The target is the chloroplastic 30S ribosomal protein 3 from Malpighiales.

Target sequence: MEKPRIVLKLIWMHKAIGVALDQVIPGFGTIPLSPYYFWPKEDAWEQLKMLLESKPWISRKQMHILLNQATDVINLWQESKSFSMRASGVWFFGLG

Starting minibinder: NFYFFYAQLATMLVKIGKTPEEAAEEVAKKQMKDAKMQGEPASFKKLYKEALEEAKEIKKALQ

A model of the two together, with the target as the first chain:
């Protein structure tokens, strides 16, 4: 059985970043594996970890990749919020 | 669809002030790391070129 492809998708907002997982079905498209979890109101990283651990057919390699991706984007979102507050120039970040 | 995440990453990097070249390098590095962990063949040069084109389009669209 081929390893399933799982992808992280994002909703970048001013006050939150949403993360969710989809499963790629070759030749068909994607189906959701999770709802969106929104940082920082909830611990989105922990929610993704618990979801991934509950699916025994997801390899540890896939889990590591996906959680690292989530860590990176959450950190990037937090940096953009802090950088935008400190920079305070005519140039805006995070407007989407 | 697996490329959708990396396009979103490039968008975020440009929006926080990275140059297209800086964003492309970061994106391509992550794609290489993910591909190696999955045992998939990948070329950094090809990934960087694709990411750079995307990052330049993102930068242009934000102006």
């Amino acid at each position: 059985m081929e390893k399933p492809r799982i992808v992280l998708k994002l909703i970048w907002m001013h006050k939150a970043i949403g993360v969710a997982l989809d499963q790629v079905i070759p030749g068909f498209g994607t189906i959701p594996l999770s709802p969106y979890y929104f940082w920082p109101k909830e611990d989105a990283w922990e929610q993704l970890k618990m979801l991934l651990e509950s699916k025994p057919w997801i390899s540890r390699k896939q889990m590591h990749i996906l959680l690292n991706q989530a860590t990176d984007v959450i950190n990037l979102w937090q940096e953009s919020k802090s950088f935008s507050m400190r920079a305070s120039g005519v140039w805006f970040f995070g407007l989407g | 669809n697996f490329y959708f995440f990396y396009a979103q990453l490039a968008t975020m990097l440009v929006k926080i002030g990275k140059t297209p070249e800086e964003a492309a390098e970061e994106v391509a590095k992550k794609q290489m790391k993910d591909a190696k962990m999955q045992g998939e063949p990948a070329s950094f040069k090809k990934l960087y070129k694709e990411a750079l084109e995307e990052a330049k389009e993102i930068k242009k669209a934000l102006q």

All structures and outcomes here are computed predictions rather than measurements, and real binding may differ.

## Variant 1

What does E40P do in a binder loop? The starting design, our first baseline, has no reliable placement on the target, so neither Glu40 nor any other residue has assignable contacts.

The modelled interface deteriorates. Proline removes a charge and restricts the backbone, but with the binder still unplaced, the cause is unclear.

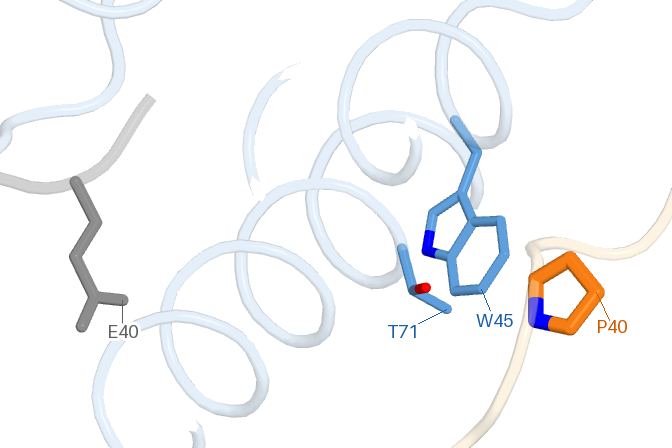
E40P, with the old side chain in gray, the new one in orange and target Trp45 and Thr71 in blue. Each close-up shows one of several predicted models, with close polar atoms joined by dashes; the discussion ignores those that don't recur across predictions.

## Variant 2

How does Q8M fare, replacing a first-helix glutamine that has no known partner?

The modelled interface deteriorates, and no dependable pose emerges. Methionine is similar in length but lacks glutamine's hydrogen-bonding amide, which may matter here.

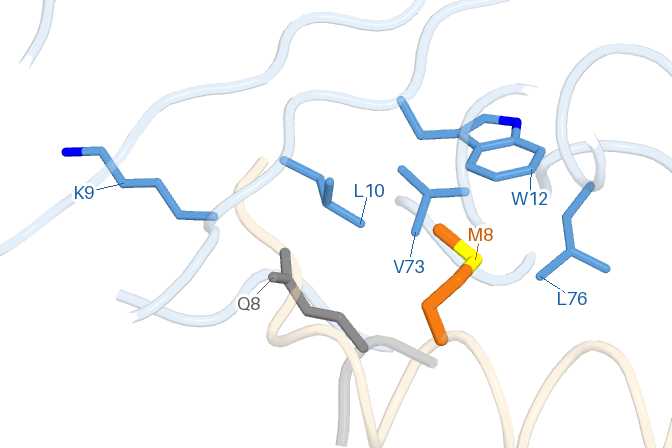
Q8M with target Lys9, Leu10, Trp12, Val73 and Leu76.

## Variant 3

What follows from G17W+D34E+E40K, which changes two binder loop residues and Asp34 in the second helix?

Together, the swaps make the modelled interface deteriorate. There are no trustworthy contacts to distinguish the effects of added bulk, a longer acid and a reversed charge.

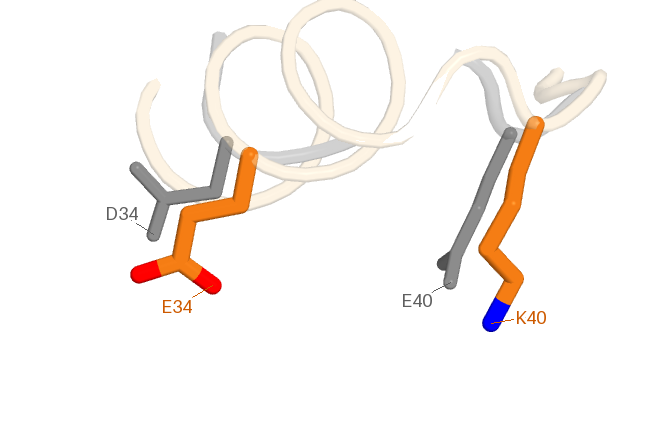
D34E and E40K, with no target residue near enough to draw.

## Variant 4

Does N1S, which shortens the binder's first side chain, make a difference?

The modelled interface is essentially unchanged, and the baseline stays. Ser1 grazes target Val7 and Val24, probably too lightly to anchor anything.

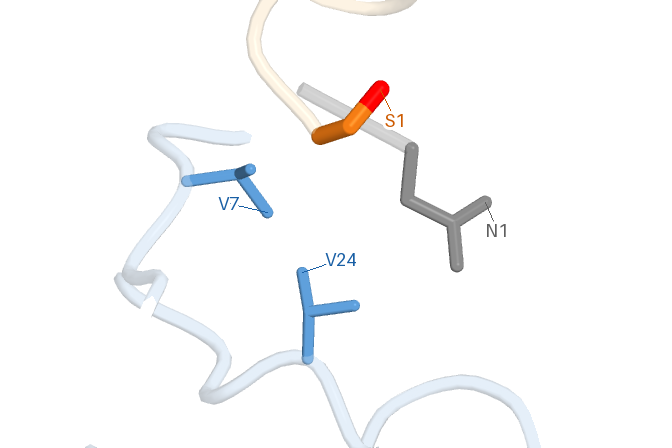
N1S beside target Val7 and Val24.

## Variant 5

L9Q+G17E+K33R alters both binder helices and the loop between them. What is the effect?

The modelled interface deteriorates, with placement still uncertain. Losing a hydrophobic leucine or a flexible glycine could disturb the fold, though neither swap is tested alone.

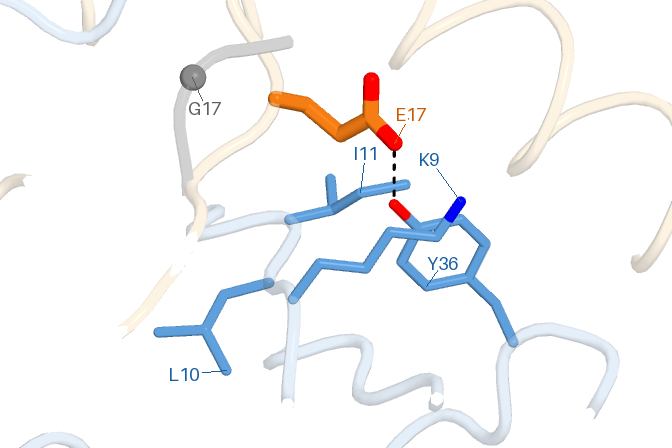
G17E with target Lys9, Leu10, Ile11 and Tyr36.

## Variant 6

What about N1R+I16V+Q38F, which adds charge at the binder's tip, trims a first-helix side chain and puts a ring on the second helix?

This combination makes the modelled interface deteriorate. It yields no credible contacts to explain why.

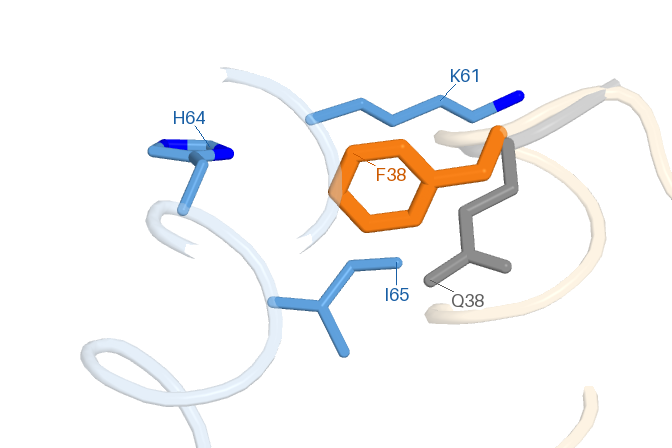
Q38F with target Lys61, His64 and Ile65.

## Variant 7

How does the design respond to M12Y, at a first-helix methionine with no established contacts?

Its modelled interface deteriorates, and its position stays unresolved. A bulky, rigid ring may be hard to accommodate at this site.

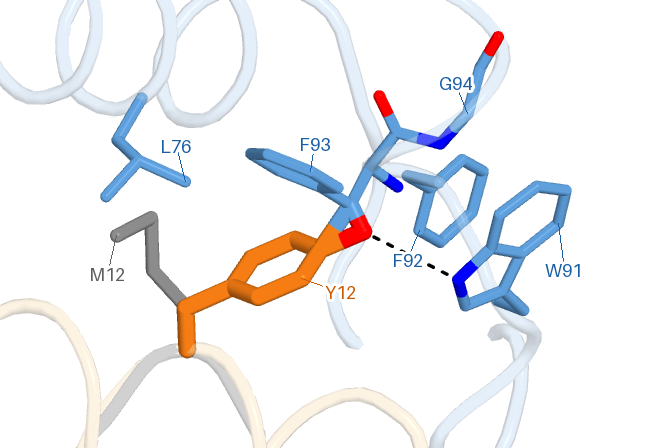
M12Y with target Leu76, Trp91, Phe92 and Phe93.

## Variant 8

F5L+M12L+K33N puts two leucines in the binder's first helix and removes a charge from the second. What happens?

The modelled interface deteriorates. Without a settled pose, the loss cannot be traced to any one swap.

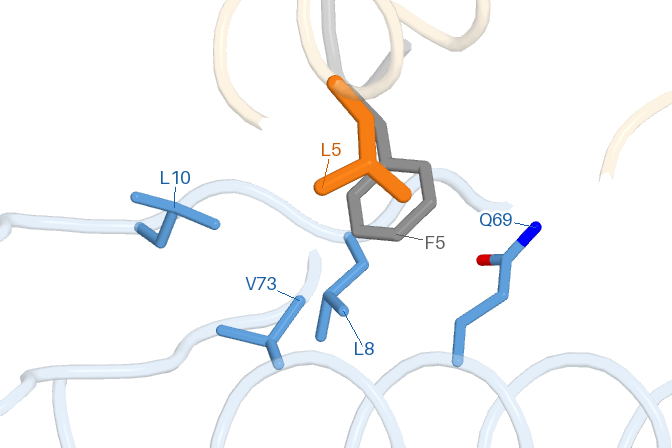
F5L among target Leu8, Leu10, Gln69 and Val73.

## Variant 9

What comes of F2T+Q8E+Q38R, which removes a ring near the binder's start and replaces two helical glutamines with charged residues?

The result is a deterioration of the modelled interface. The binder's placement remains too uncertain to supply a reason.

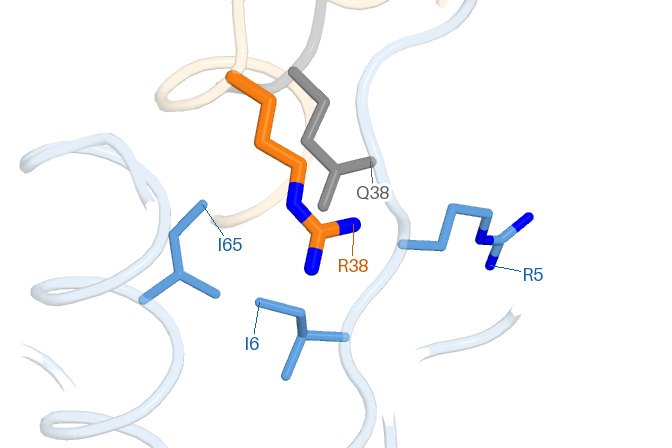
Q38R with target Arg5, Ile6 and Ile65.

## Variant 10

F5I+M12A+L13Y redistributes bulk along the binder's first helix. How does it compare with the baseline?

The modelled interface holds about level, and the swaps are not kept. Since neither design docks convincingly, this says little about what these positions tolerate.

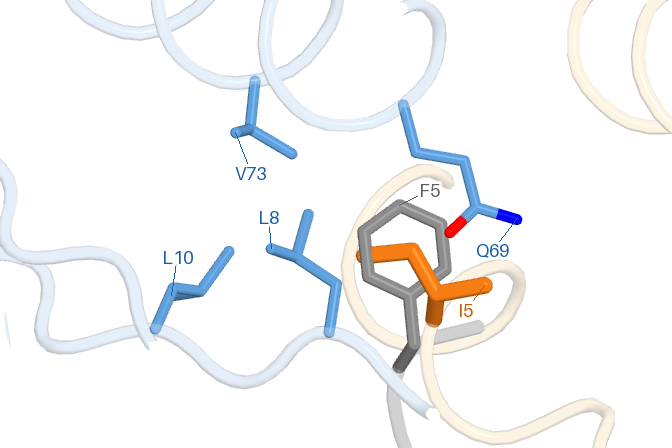
F5I among target Leu8, Leu10, Gln69 and Val73.

## Variant 11

What does N1S+F2Q+Q38M do? The binder's Asn1, Phe2 and Gln38 have no defined partners in the starting design, which is still the baseline.

The modelled interface improves, making this the new baseline. Met38 rests against target Lys61 and Ile65, Gln2 brushes target Val24 and Thr30, and Ser1 makes no lasting contact.

A flexible, nonpolar methionine plausibly suits isoleucine and the hydrocarbon stem of lysine. N1S alone changed little, which points toward the other swaps or the combination, without singling out Met38.

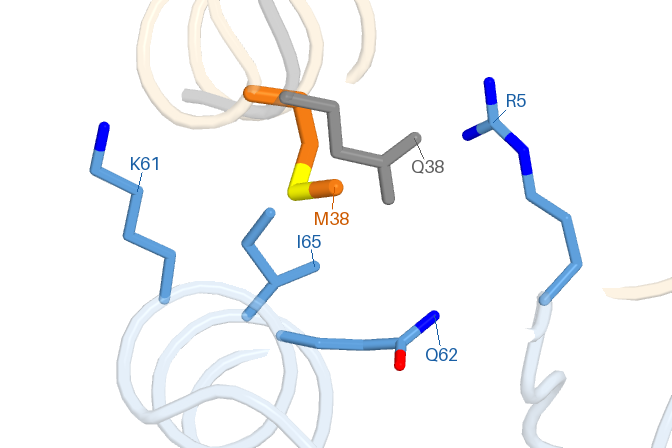
Q38M with target Arg5, Lys61, Gln62 and Ile65.

## Variant 12

How does Q8I+D34I+M37R fare? In the baseline, binder Gln8 lies against target Leu10 and hydrogen-bonds to its backbone. Binder Asp34 touches target Ile65 and hydrogen-bonds to Gln69, while binder Met37 leans on target Lys61 and Ile65.

The modelled interface deteriorates sharply, and the defined pose is lost. Isoleucine side chains can make neither hydrogen bond, and arginine brings positive charge near target Lys61. Any of these could contribute.

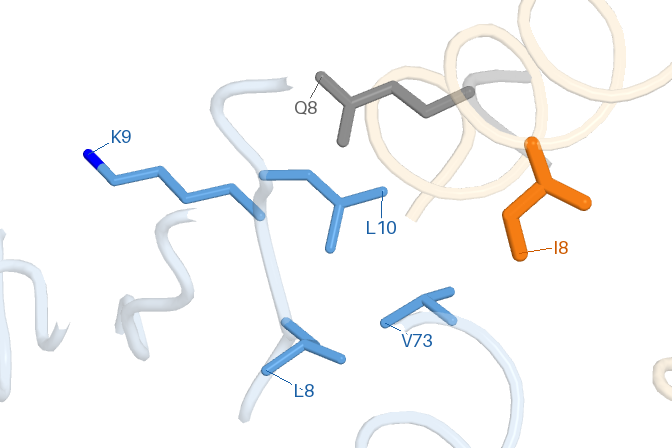
Q8I with target Leu8, Lys9, Leu10 and Val73.

## Variant 13

What follows from Q2N+F5L+L9K? Binder Phe5 nestles against target Leu8, Gln69 and Val73. Binder Gln2 only skims target Val24 and Thr30, as binder Leu9 does target Val73 and Leu76.

The modelled interface deteriorates severely, leaving no reliable placement. Losing the ring or putting a charge beside a hydrophobic patch may be responsible, but the effects cannot be separated.

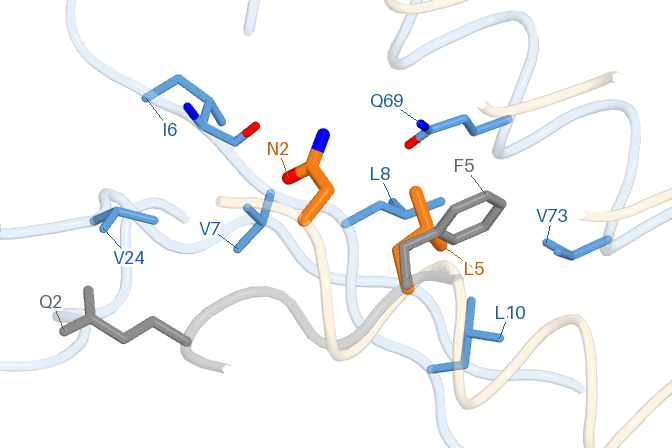
F5L and Q2N with target residues including Leu8, Val24, Gln69 and Val73.

## Variant 14

What happens with Y3Q+Q8Y+M37F? Binder Tyr3, in the opening loop, rests on target Arg5. Binder Gln8 holds target Leu10, and binder Met37 meets target Lys61 and Ile65.

The modelled interface deteriorates, and the pose becomes uncertain. The new rings may fit poorly where flexible chains lay. Losing the Gln8 amide is also a suspect, as it was with Q8M.

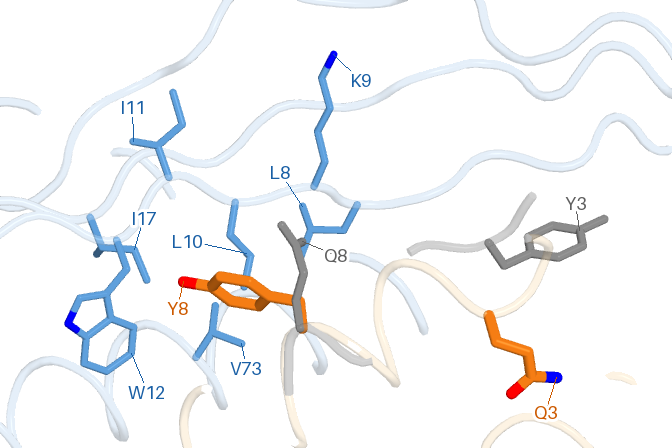
Q8Y and Y3Q with target residues including Leu8, Lys9, Leu10 and Trp12.

## Variant 15

What is the effect of F5M+M37R+E40K? The binder's Phe5 and Met37 pack against the target as described, and its Glu40 forms a salt bridge with target Arg5.

A large deterioration of the modelled interface follows, with no dependable contacts left. The new positive charges could repel target Lys61 and Arg5, although the missing ring might be enough by itself.

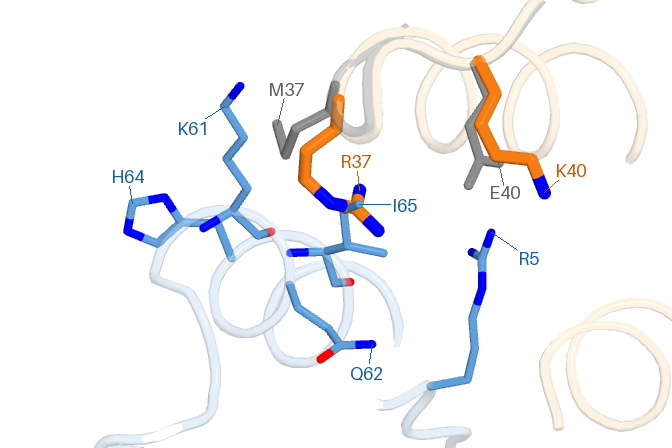
E40K and M37R with target Arg5, Lys61, Gln62, His64 and Ile65.

## Variant 16

What does F5M do alone, where binder Phe5 contacts target Leu8, Gln69 and Val73?

The modelled interface deteriorates sharply, and the binder no longer has a clear seat. Methionine is also nonpolar, so hydrophobicity seems insufficient. The broad, rigid ring probably fills the space between the target's strand and helix better.

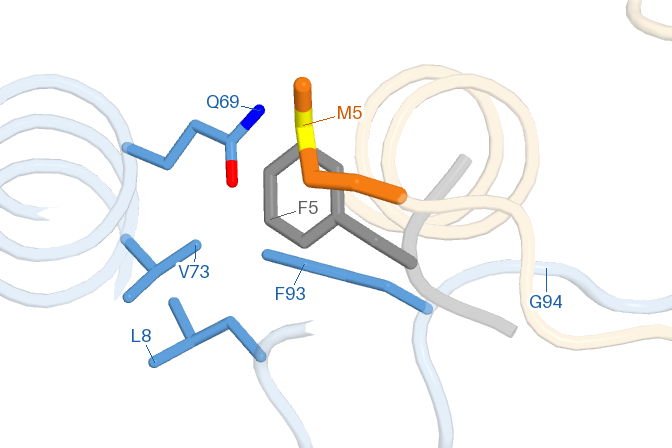
F5M with target Leu8, Gln69, Val73, Phe93 and Gly94.

## Variant 17

How does Y3L fare, replacing the binder tyrosine that lies against target Arg5?

The modelled interface stays much the same, so the baseline keeps Tyr3. Leu3 finds no consistent partner, suggesting that the tyrosine's contact contributes little.

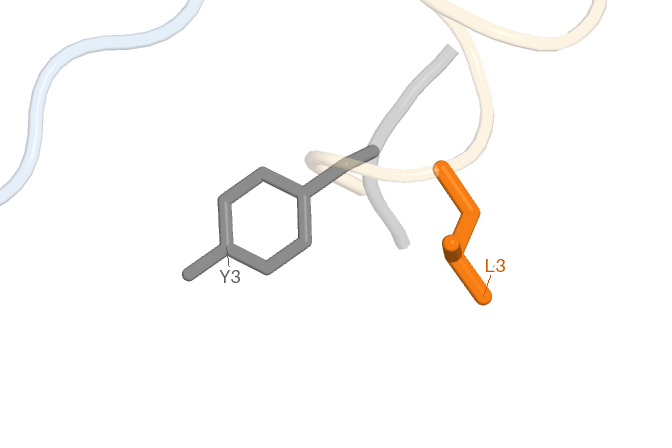
Y3L, with no target residue close enough to show.

## Variant 18

What comes of M12V? Binder Met12 reaches target Leu10, Trp12, Val73 and Leu76.

The modelled interface improves greatly, and the swap joins the baseline. Of those partners, Val12 keeps only target Trp12. The binder shifts, its Gln8 gains contact with target Lys9, and its Glu40 loses the salt bridge to target Arg5.

The contacts alone do not explain so large a gain. A compact side chain may let the helix settle in a way that methionine obstructs, which would also fit the earlier setback with tyrosine.

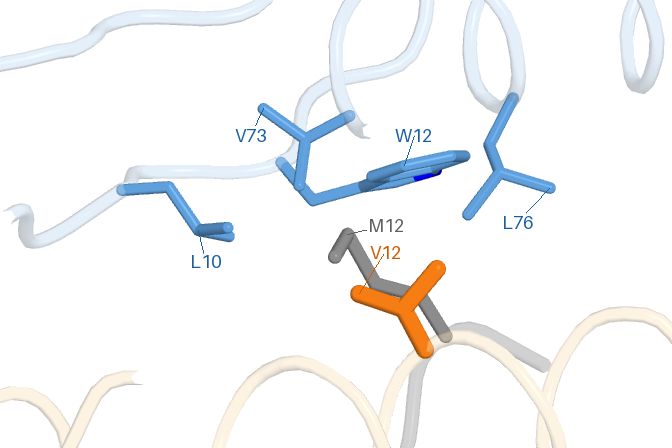
M12V with target Leu10, Trp12, Val73 and Leu76.

## Variant 19

What does F4I+K15Q+I16L do along the first helix? Binder Phe4 and Lys15 have no persistent target contacts, while Ile16 sits against target Trp12 and Leu76.

The modelled interface improves by a wide margin, and all three swaps are kept. Ile4 now meets target Lys9, Leu16 retains isoleucine's partners, and Gln15 remains without a steady one. As the pose shifts, binder Gln2 settles against target Arg5 and binder Glu40 regains its salt bridge there, while binder Gln8 loses a hydrogen bond to the backbone of target Leu8.

A better fit at both ends of the helix is a plausible reason, though no single swap can take the credit.

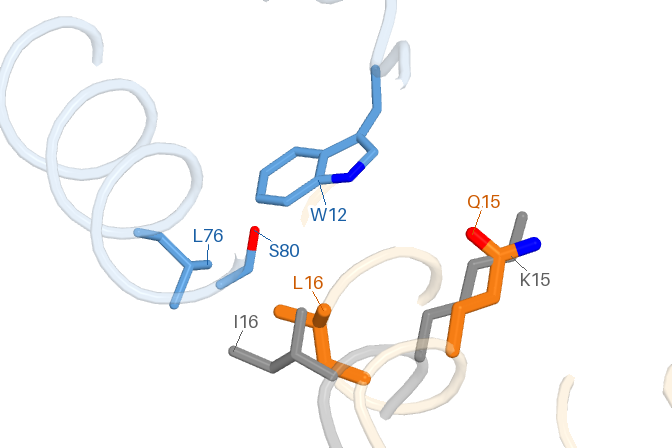
I16L and K15Q with target Trp12, Leu76 and Ser80.

## The resulting design

The best design overall is variant 19, carrying N1S+F2Q+F4I+M12V+K15Q+I16L+Q38M. Its modelled interface is greatly improved over the start and is confidently predicted.

Final sequence: SQYIFYAQLATVLVQLGKTPEEAAEEVAKKQMKDAKMMGEPASFKKLYKEALEEAKEIKKALQ

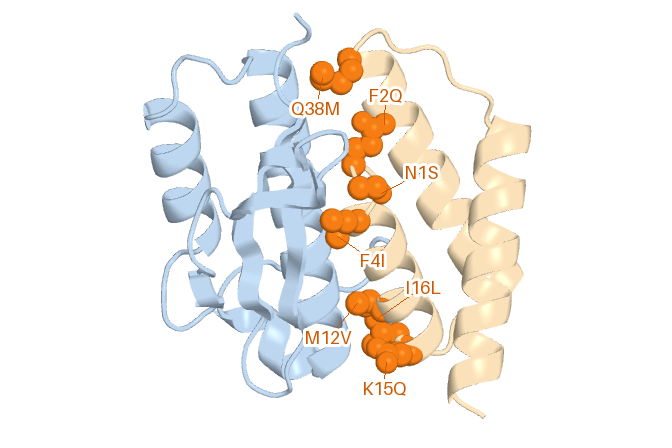
The whole final complex, with the target in pale blue, the binder in pale orange and side chains that differ from the start as orange spheres.

The predictions favor a largely hydrophobic face on the binder's first helix. The clearest evidence supports phenylalanine at position 5, against target Leu8, Gln69 and Val73, and compact valine at 12, against target Trp12. Glutamine at 8 supplies a hydrogen bond to the backbone of target Leu10. Aliphatic residues at 4 and 16, supported only by combined swaps, meet target Lys9 and the Trp12/Leu76 patch respectively.

On the second helix, the favored design covers target Ile65 with flexible, nonpolar methionines at 37 and 38. Polar contacts complete the interface: binder Tyr6 and Asp34 hydrogen-bond to target Gln69, and binder Lys30 and Glu40 form salt bridges with target Asp72 and Arg5 respectively. Tyr6 and Lys30 are never varied, so their importance is untested.

The predictions argue against methionine at binder position 5, tyrosine at 12, and replacing Gln8 or Glu40. More tentatively, since the evidence comes from combined swaps, they also disfavor replacing Asp34 or placing positive charge at 9, 37 or 38.